The target was a protein adenylyltransferase, or possibly one domain of it, with this sequence: MRLQNQHDVDIYIKKLQEILPELKKKYPIKYMGVFGSYVRGEQSPSSDLDILVEFNGSITLLGYARLENELSDELGVKVDLVSKTALKPRIGRRVLSEVVEI

The starting design was an 81-residue helical minibinder: MSVEELKEALEILEAYEEAGKLPSKKDLIRGLEIVESLEDPRLLAKAEIARKEAEEAEGEEEYKLVFQAAIEFLRYIIENQ

Backbone model:
């Protein structure tokens, strides 16, 4: 019997809500949300957590990588950080239709 | 473009690194554009950020930091194929 996967995403969302204020002090984050398999309840034990981010300032490659790693460490799951501005319009609309804002 | 083309671009950049020299912006940007052409959403943001940093770098010290970050990113991609 498989464990219910909706509970897993709620735990990650709650943790993100707790840490986001400190992250916003360190990074120019305008928006953060969770999307993908965890939101749809389709994740496996090896699934990455898809996090959508939008920035309201400049970020360097090192800064972006550091944010992604920090999220992975805080949540205890591999995070795939996706920038809203890097998405093509059609894919972006699909992501926005399911994203759960933090 | 392809992973083999990325490996070739990385070999050129690694030769500069081993020699203690900075590559031309053209060589670094070519490697990053190959990553962008893979159209992997999980890589695209990093490649685009790195390419813009390379294009906009002013002075040798800034460009050295950009190069160091970018070459590690390219290595990560190759190592995780």
């Amino acid at each position: 019997m498989r464990l219910q996967n909706q509970h897993d995403v709620d735990i990650y969302i709650k943790k993100l809500q707790e840490i986001l204020p400190e992250l916003k002090k360190k990074y120019p984050i305008k928006y953060m949300g969770v999307f993908g398999s965890y939101v749809r309840g389709e994740q496996s034990p090896s699934s990455d957590l898809d996090i959508l981010v939008e920035f309201n300032g400049s970020i360097t490659l090192l800064g972006y990588a550091r944010l992604e790693n920090e999220l992975s460490d805080e949540l205890g799951v591999k995070v795939d950080l996706v920038s809203k501005t890097a998405l093509k319009p059609r894919i972006g609309r699909r992501v926005l239709s399911e994203v759960v804002e933090i | 473009m392809s992973v083999e083309e990325l490996k070739e671009a990385l070999e050129i950049l690694e030769a500069y690194e081993e020699a203690g020299k900075l590559p031309s912006k053209k060589d670094l940007i070519r490697g990053l554009e190959i990553v962008e052409s893979l159209e992997d959403p999980r890589l695209l943001a990093k490649a685009e950020i790195a390419r813009k940093e390379a294009e906009e770098a002013e002075g040798e010290e800034e460009y050295k930091l950009v190069f160091q970050a970018a070459i590690e990113f390219l290595r990560y991609i190759i190592e995780n194929q």

The site centred on a largely nonpolar patch formed by target Ile59, Thr60, Leu61, Leu62 and Tyr64, with charges available at target Glu68, Asp80 and Lys88. The binder laid its third helix across this patch, reached both leucines with its fourth helix, and met target Asp80 and Lys88 with the loop preceding the third helix.

All structures and shifts in binding described here came from computation, not experiment. Each mutant of the binder was built from, and compared with, the baseline, meaning the best design up to that point.

## Mutant 1: Glu39→Trp/Glu53→Gln

In the binder's loop, Glu39 formed a salt bridge with target Lys88. On the third helix, Glu53 rested against target Thr60 and hydrogen-bonded to the backbone of target Leu61. The mutant was predicted to bind far worse than the starting design. It could not be placed reliably on the target, so its contacts were unknown. Tryptophan cannot form a salt bridge, and glutamine usually accepts hydrogen bonds more weakly than glutamate, so either mutation may have hurt.

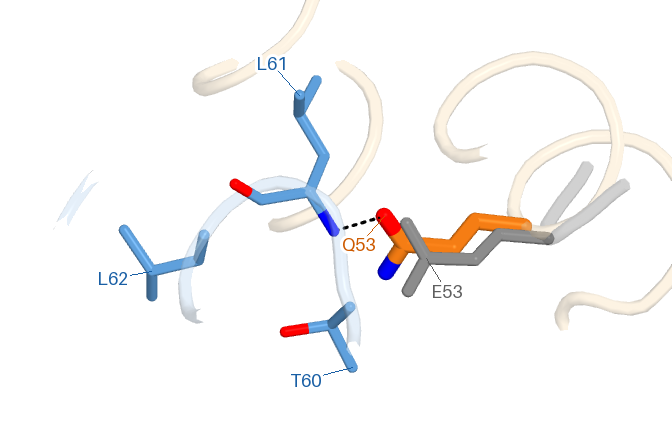
Glu53→Gln beside target Thr60, Leu61 and Leu62, with the old side chain in gray, the new one in orange and target residues in blue. Throughout, dashed lines are the polar contacts of just the one model drawn; some don't hold up in repeat predictions, and the text doesn't count them.

## Mutant 2: Glu39→Met/Ala45→Arg

Methionine replaced the partner of target Lys88, while arginine replaced Ala45, a small third-helix residue lying against target Tyr64. Predicted affinity was far lower, and no dependable bound structure emerged. A long, charged arginine may not have fitted where a methyl group had sat, although the missing charge at position 39 could also have been responsible.

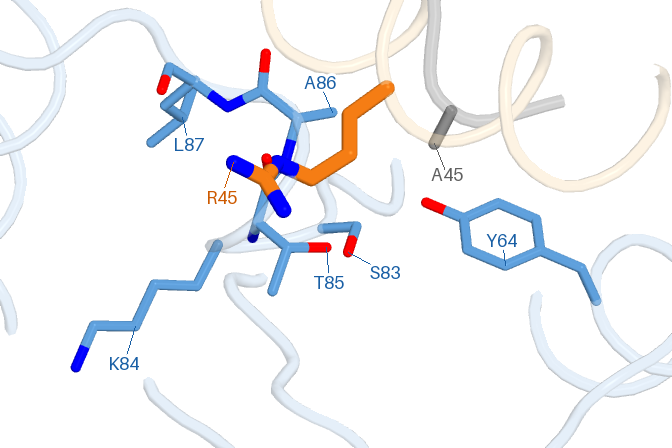
Ala45→Arg overlaid on the baseline pose, with target Tyr64 and Ser83 through Leu87.

## Mutant 3: Lys46→Leu/Ile49→Glu

Both mutations fell on the third helix. Lys46 lay along target Leu61 and Tyr64 and paired with target Glu68, while Ile49 contacted target Ile59, Thr60, Leu61 and Tyr64. By the score, this mutant was far inferior, and its position on the target was uncertain. It removed a salt bridge and put a carboxylate where nonpolar packing had been. Burying a charge without a partner is costly, so both changes were plausible liabilities.

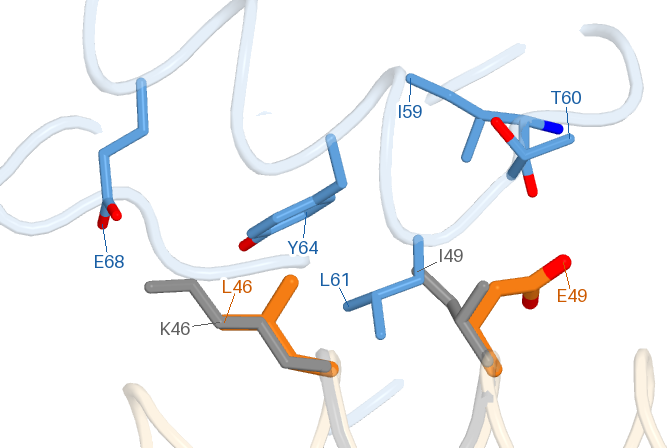
Lys46→Leu/Ile49→Glu overlaid on the baseline pose, with target Ile59, Thr60, Leu61, Tyr64 and Glu68.

## Mutant 4: Pro41→Lys/Leu44→Arg

The binder's loop residue Pro41 only grazed target Val82, and Leu44 on the third helix was similarly marginal to target Ala86. Binding was predicted to be much worse, with no convincing complex. Such light contacts did not explain the loss. Proline may have helped shape the loop, or the two added positive charges may have been repelled by target Lys88.

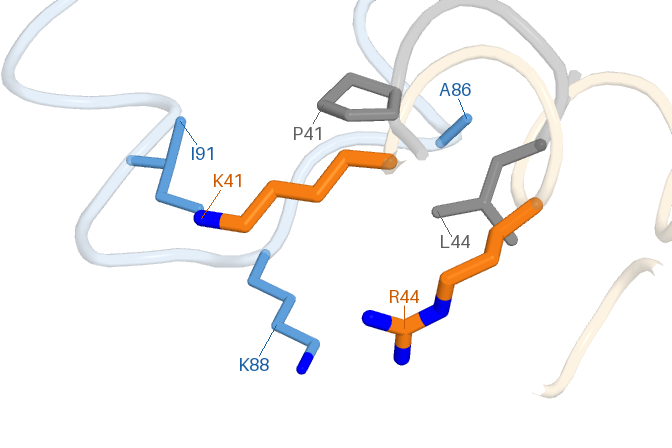
Pro41→Lys/Leu44→Arg overlaid on the baseline pose, near target Ala86, Lys88 and Ile91.

## Mutant 5: Ala45→Gly/Ile49→Val

Two third-helix residues each lost a carbon: Ala45, which touched target Tyr64, and Ile49, which spanned target Ile59, Thr60, Leu61 and Tyr64. The mutant was predicted to bind far better and became the baseline. Gly45 made only glancing contact with target Tyr64, Ser83 and Ala86, while Val49 still sat against target Ile59, Thr60 and Leu61. Less bulk may have let the helix settle more comfortably while keeping a nonpolar anchor, but the two contributions could not be separated.

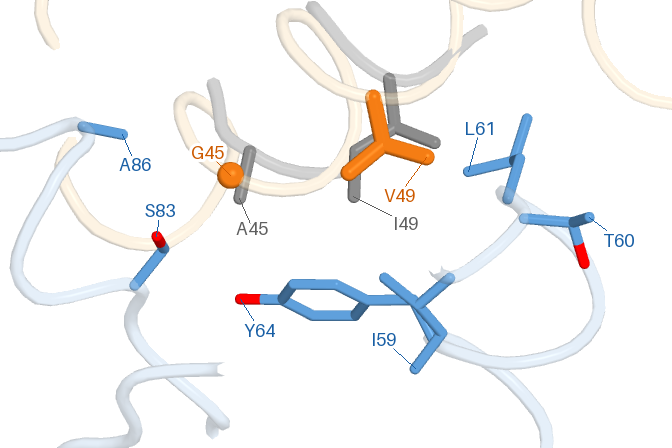
Ala45→Gly/Ile49→Val with target Ile59, Thr60, Leu61, Tyr64, Ser83 and Ala86.

## Mutant 6: Lys21→Glu/Ala50→Gly

Lys21, in a binder loop, had no lasting contact with the target, whereas Ala50 on the third helix pressed against target Leu61. Predicted affinity was higher, and both mutations joined Gly45 and Val49 in the baseline. Glu21 stayed out of the interface, and Gly50 only brushed target Leu61. Elsewhere, binder Ala69 gained contact with that leucine, and binder Glu39 recovered a salt bridge to target Lys88 that the previous baseline had lacked. Removing the methyl group perhaps let the leucine approach the fourth helix, though the charge reversal could also have contributed.

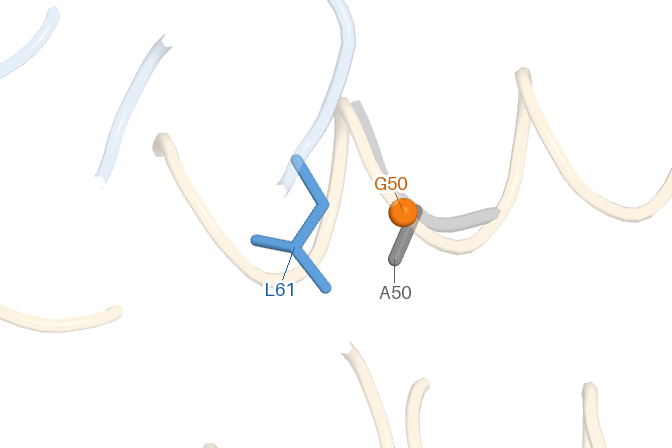
Ala50→Gly next to target Leu61.

## Mutant 7: Gly50→Leu/Tyr76→Gln

Gly50 lay just within reach of target Leu61, and Tyr76 on the fourth helix skimmed target Lys78. This pair was far inferior to the baseline by the score and yielded no trustworthy pose. Leucine probably crowded target Leu61, consistent with the earlier result for glycine at position 50, but a cost from losing the tyrosine could not be excluded.

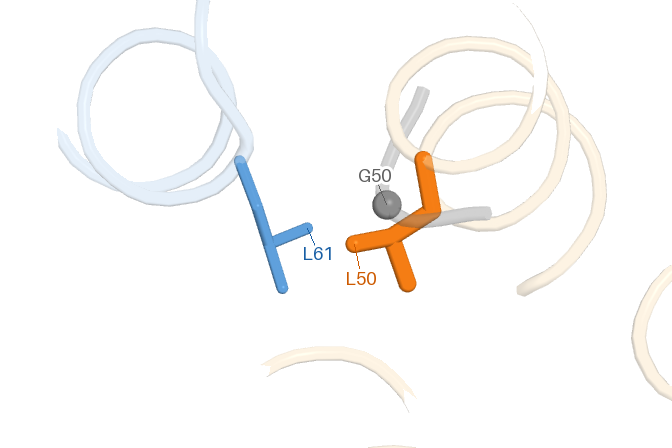
Gly50→Leu next to target Leu61.

## Mutant 8: Glu11→Ala/Ile71→Leu

Neither Glu11 on the binder's first helix nor Ile71 on its fourth touched the target consistently. Predicted affinity was essentially unchanged, and the baseline was kept. The new residues also stayed clear of the interface. Alanine and leucine both suit helices, which may explain why they were tolerated.

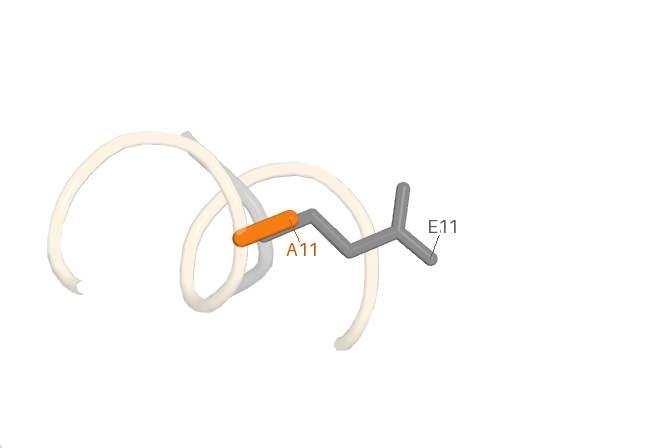
Glu11→Ala, with no target residue near enough to be drawn.

## Mutant 9: Glu39→Met/Tyr76→Leu

In the baseline, Glu39 both leaned on target Lys88 and paired with its charge, while Tyr76 lightly touched target Lys78. The mutant was predicted to bind worse. Met39 kept the packing but lost the salt bridge, and Leu76 made no persistent contact. This suggested that a side chain of similar length was no substitute for the negative charge, although position 76 may have shared the cost.

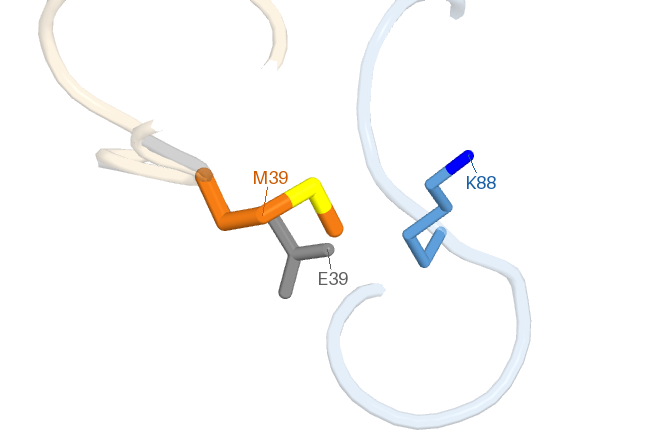
Glu39→Met beside target Lys88.

## Mutant 10: Arg42→Leu/Ala70→Gly

The binder's loop residue Arg42 lay against target Asp80, and Ala70 on the fourth helix just reached target Leu61. Predicted affinity came out much lower. Both replacements kept those contacts, and binder Leu44 gained packing on target Ala86, but binder Ala69 lost its hold on target Leu62. Leucine offered no positive charge to complement the aspartate, and glycine may have loosened the fourth helix. Either could have accounted for the drop.

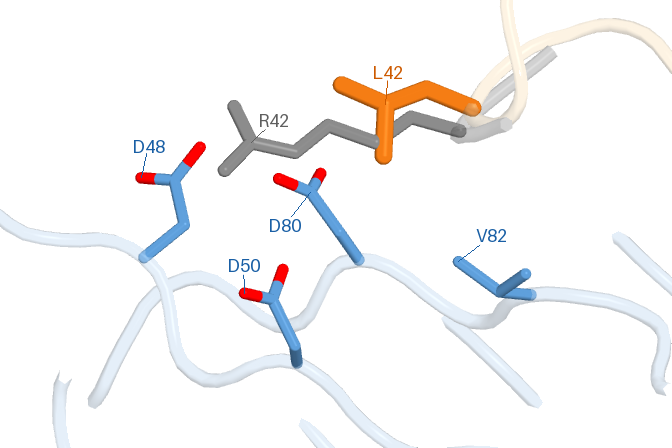
Arg42→Leu among target Asp48, Asp50, Asp80 and Val82.

## Mutant 11: Glu48→Ala/Glu53→Pro

On the third helix, Glu48 had only a faint contact with target Ala86, while Glu53 engaged target Thr60 and the backbone of target Leu61. The score rated this mutant far inferior, and no reliable binding mode was found. A proline side chain cannot supply that hydrogen bond and tends to disrupt helices, making it the likelier cause, though it was not tested alone.

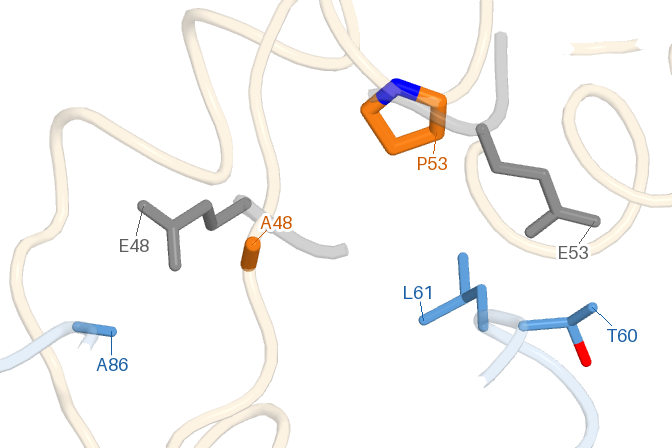
Glu48→Ala/Glu53→Pro overlaid on the baseline pose, with target Thr60, Leu61 and Ala86.

## Mutant 12: Val49→Ile/Tyr76→Lys

Val49, which in this baseline contacted target Ile59, Thr60, Leu61 and Tyr64, reverted to isoleucine. Lysine replaced Tyr76 at its light contact with target Lys78. Binding was predicted to be worse. Ile49 touched the same residues as valine, Lys76 grazed target Asn69, and binder Leu44 gained packing on target Ala86. The extra carbon found no new partner, in keeping with a better fit for valine, but a positive charge near target Lys78 may also have been unfavorable.

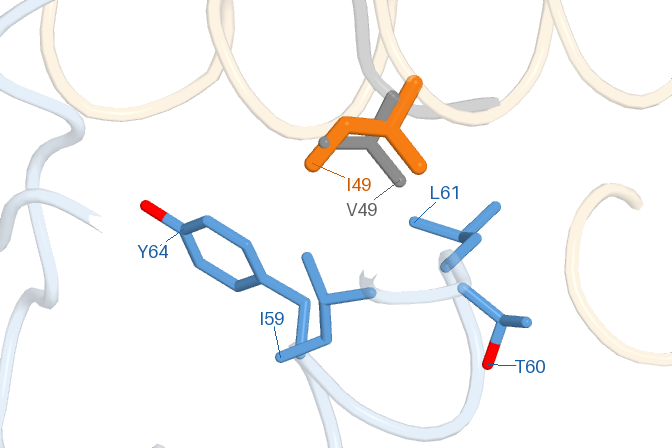
Val49→Ile against target Ile59, Thr60, Leu61 and Tyr64.

## Mutant 13: Glu39→Leu/Leu44→Glu

These mutations removed the carboxylate paired with target Lys88 and introduced one at position 44, where leucine had skimmed target Ala86. The result was far inferior by the score. Leu39 had no stable contact, and Glu44 only brushed target Ala86 and Lys88. A nearby negative charge apparently could not replace a well-placed salt bridge.

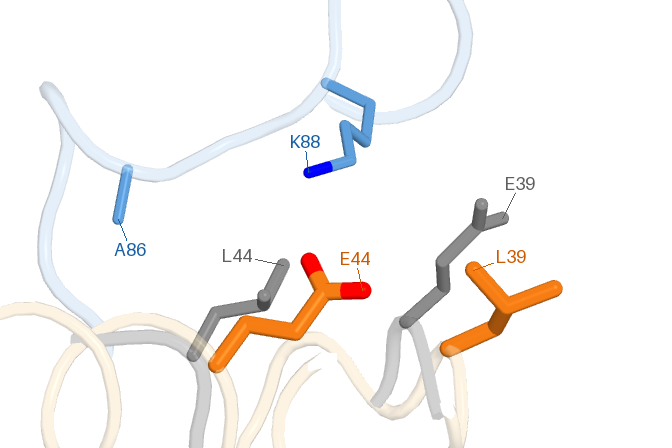
Glu39→Leu/Leu44→Glu with target Ala86 and Lys88.

## Mutant 14: Arg42→Phe/Val49→Ala

An aromatic ring replaced Arg42 against target Asp80, and alanine replaced Val49 on the central patch. Predicted affinity was lower. Phe42 spread across target Asp50, Asp80 and Val82, whereas Ala49 reached only target Ile59. Binder Leu44 gained packing on target Ala86, and binder Ala69 parted from target Leu62. Alanine was probably too small to cover the patch, and the ring, despite its broader contact, was likely a poor match for acidic neighbors.

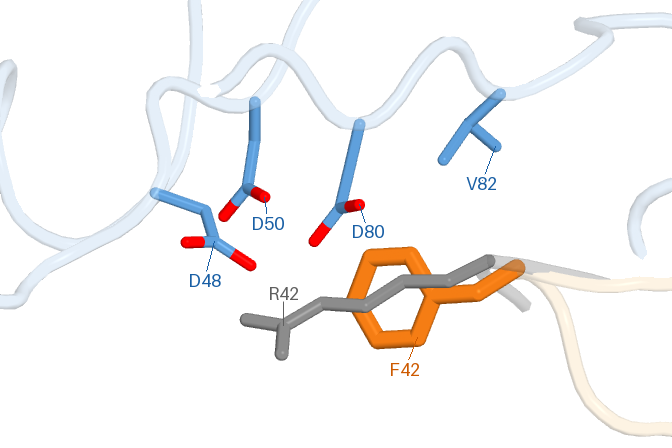
Arg42→Phe among target Asp48, Asp50, Asp80 and Val82.

## Mutant 15: Glu53→Ser/Ala70→Tyr

Glu53 hydrogen-bonded to the backbone of target Leu61, and Ala70 lightly touched the same residue from the fourth helix. The mutant was predicted to bind far worse, and its placement on the target was unresolved. Serine may have been too short to reach the backbone, and tyrosine too large for the space beside the leucine.

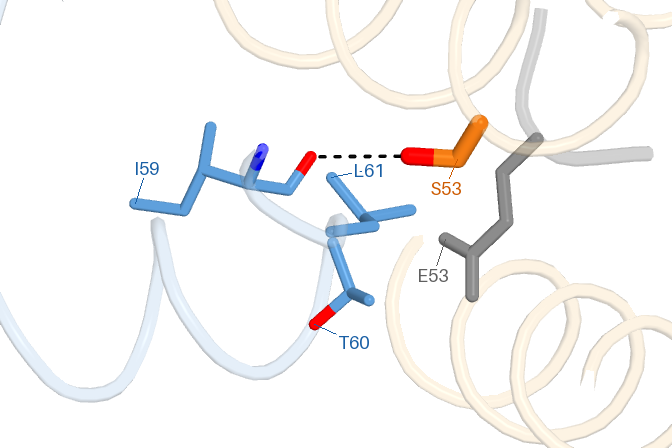
Glu53→Ser with target Ile59, Thr60 and Leu61.

## Mutant 16: Leu44→Ile/Glu48→Tyr

Leu44 and Glu48, a turn apart on the third helix, both made marginal contact with target Ala86. Predicted affinity was far lower. Ile44 packed against that alanine and Tyr48 only grazed it, while binder Ala69 lost contact with target Leu62. The local contacts did not explain so large a loss, though the binder may have shifted at the expense of its fourth helix.

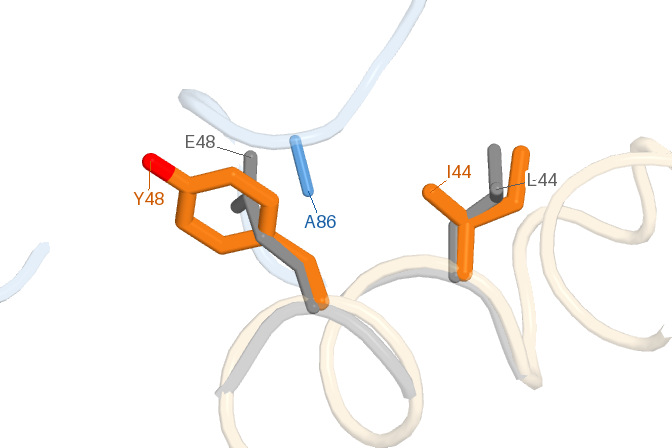
Leu44→Ile/Glu48→Tyr beside target Ala86.

## The final design

The best design was mutant 6, which carried Lys21→Glu/Ala45→Gly/Ile49→Val/Ala50→Gly and was predicted to bind far better than the start, with a confidently modelled interface. Its sequence was: MSVEELKEALEILEAYEEAGELPSKKDLIRGLEIVESLEDPRLLGKAEVGRKEAEEAEGEEEYKLVFQAAIEFLRYIIENQ

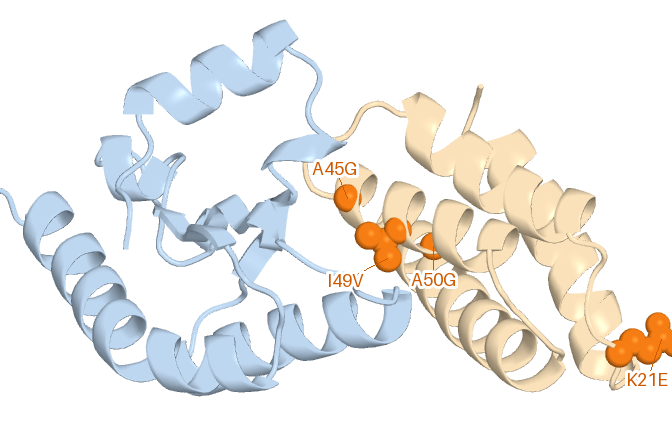
The whole final complex, with the target in pale blue, the binder in pale orange and side chains that differ from the start as orange spheres.

## What the predictions favored

Because mutations came in pairs, preferences at single positions remained inferences. At the centre, the predictions favored a compact nonpolar face on the binder: valine at 49 over target Ile59, Thr60, Leu61 and Tyr64, with glycine at 45 and 50. Binder Ala69 and Phe73 added packing around target Leu61, with Ala69 also reaching target Leu62, and binder Pro41 rested on target Ile91.

Around that face, they favored matched polar partners: binder Glu53 for the backbone of target Leu61, Lys46 for target Glu68, Glu39 for target Lys88, and Arg42 beside target Asp80. The changes to avoid, judging by predicted affinity, were removing those partners, adding bulk at binder positions 45, 50 or 70, putting a charge or a very small residue at 49, and introducing proline at 53. Even the lightly engaged Leu44, Glu48 and Tyr76 of the binder seemed best left alone, since every mutant that altered one was predicted to bind worse.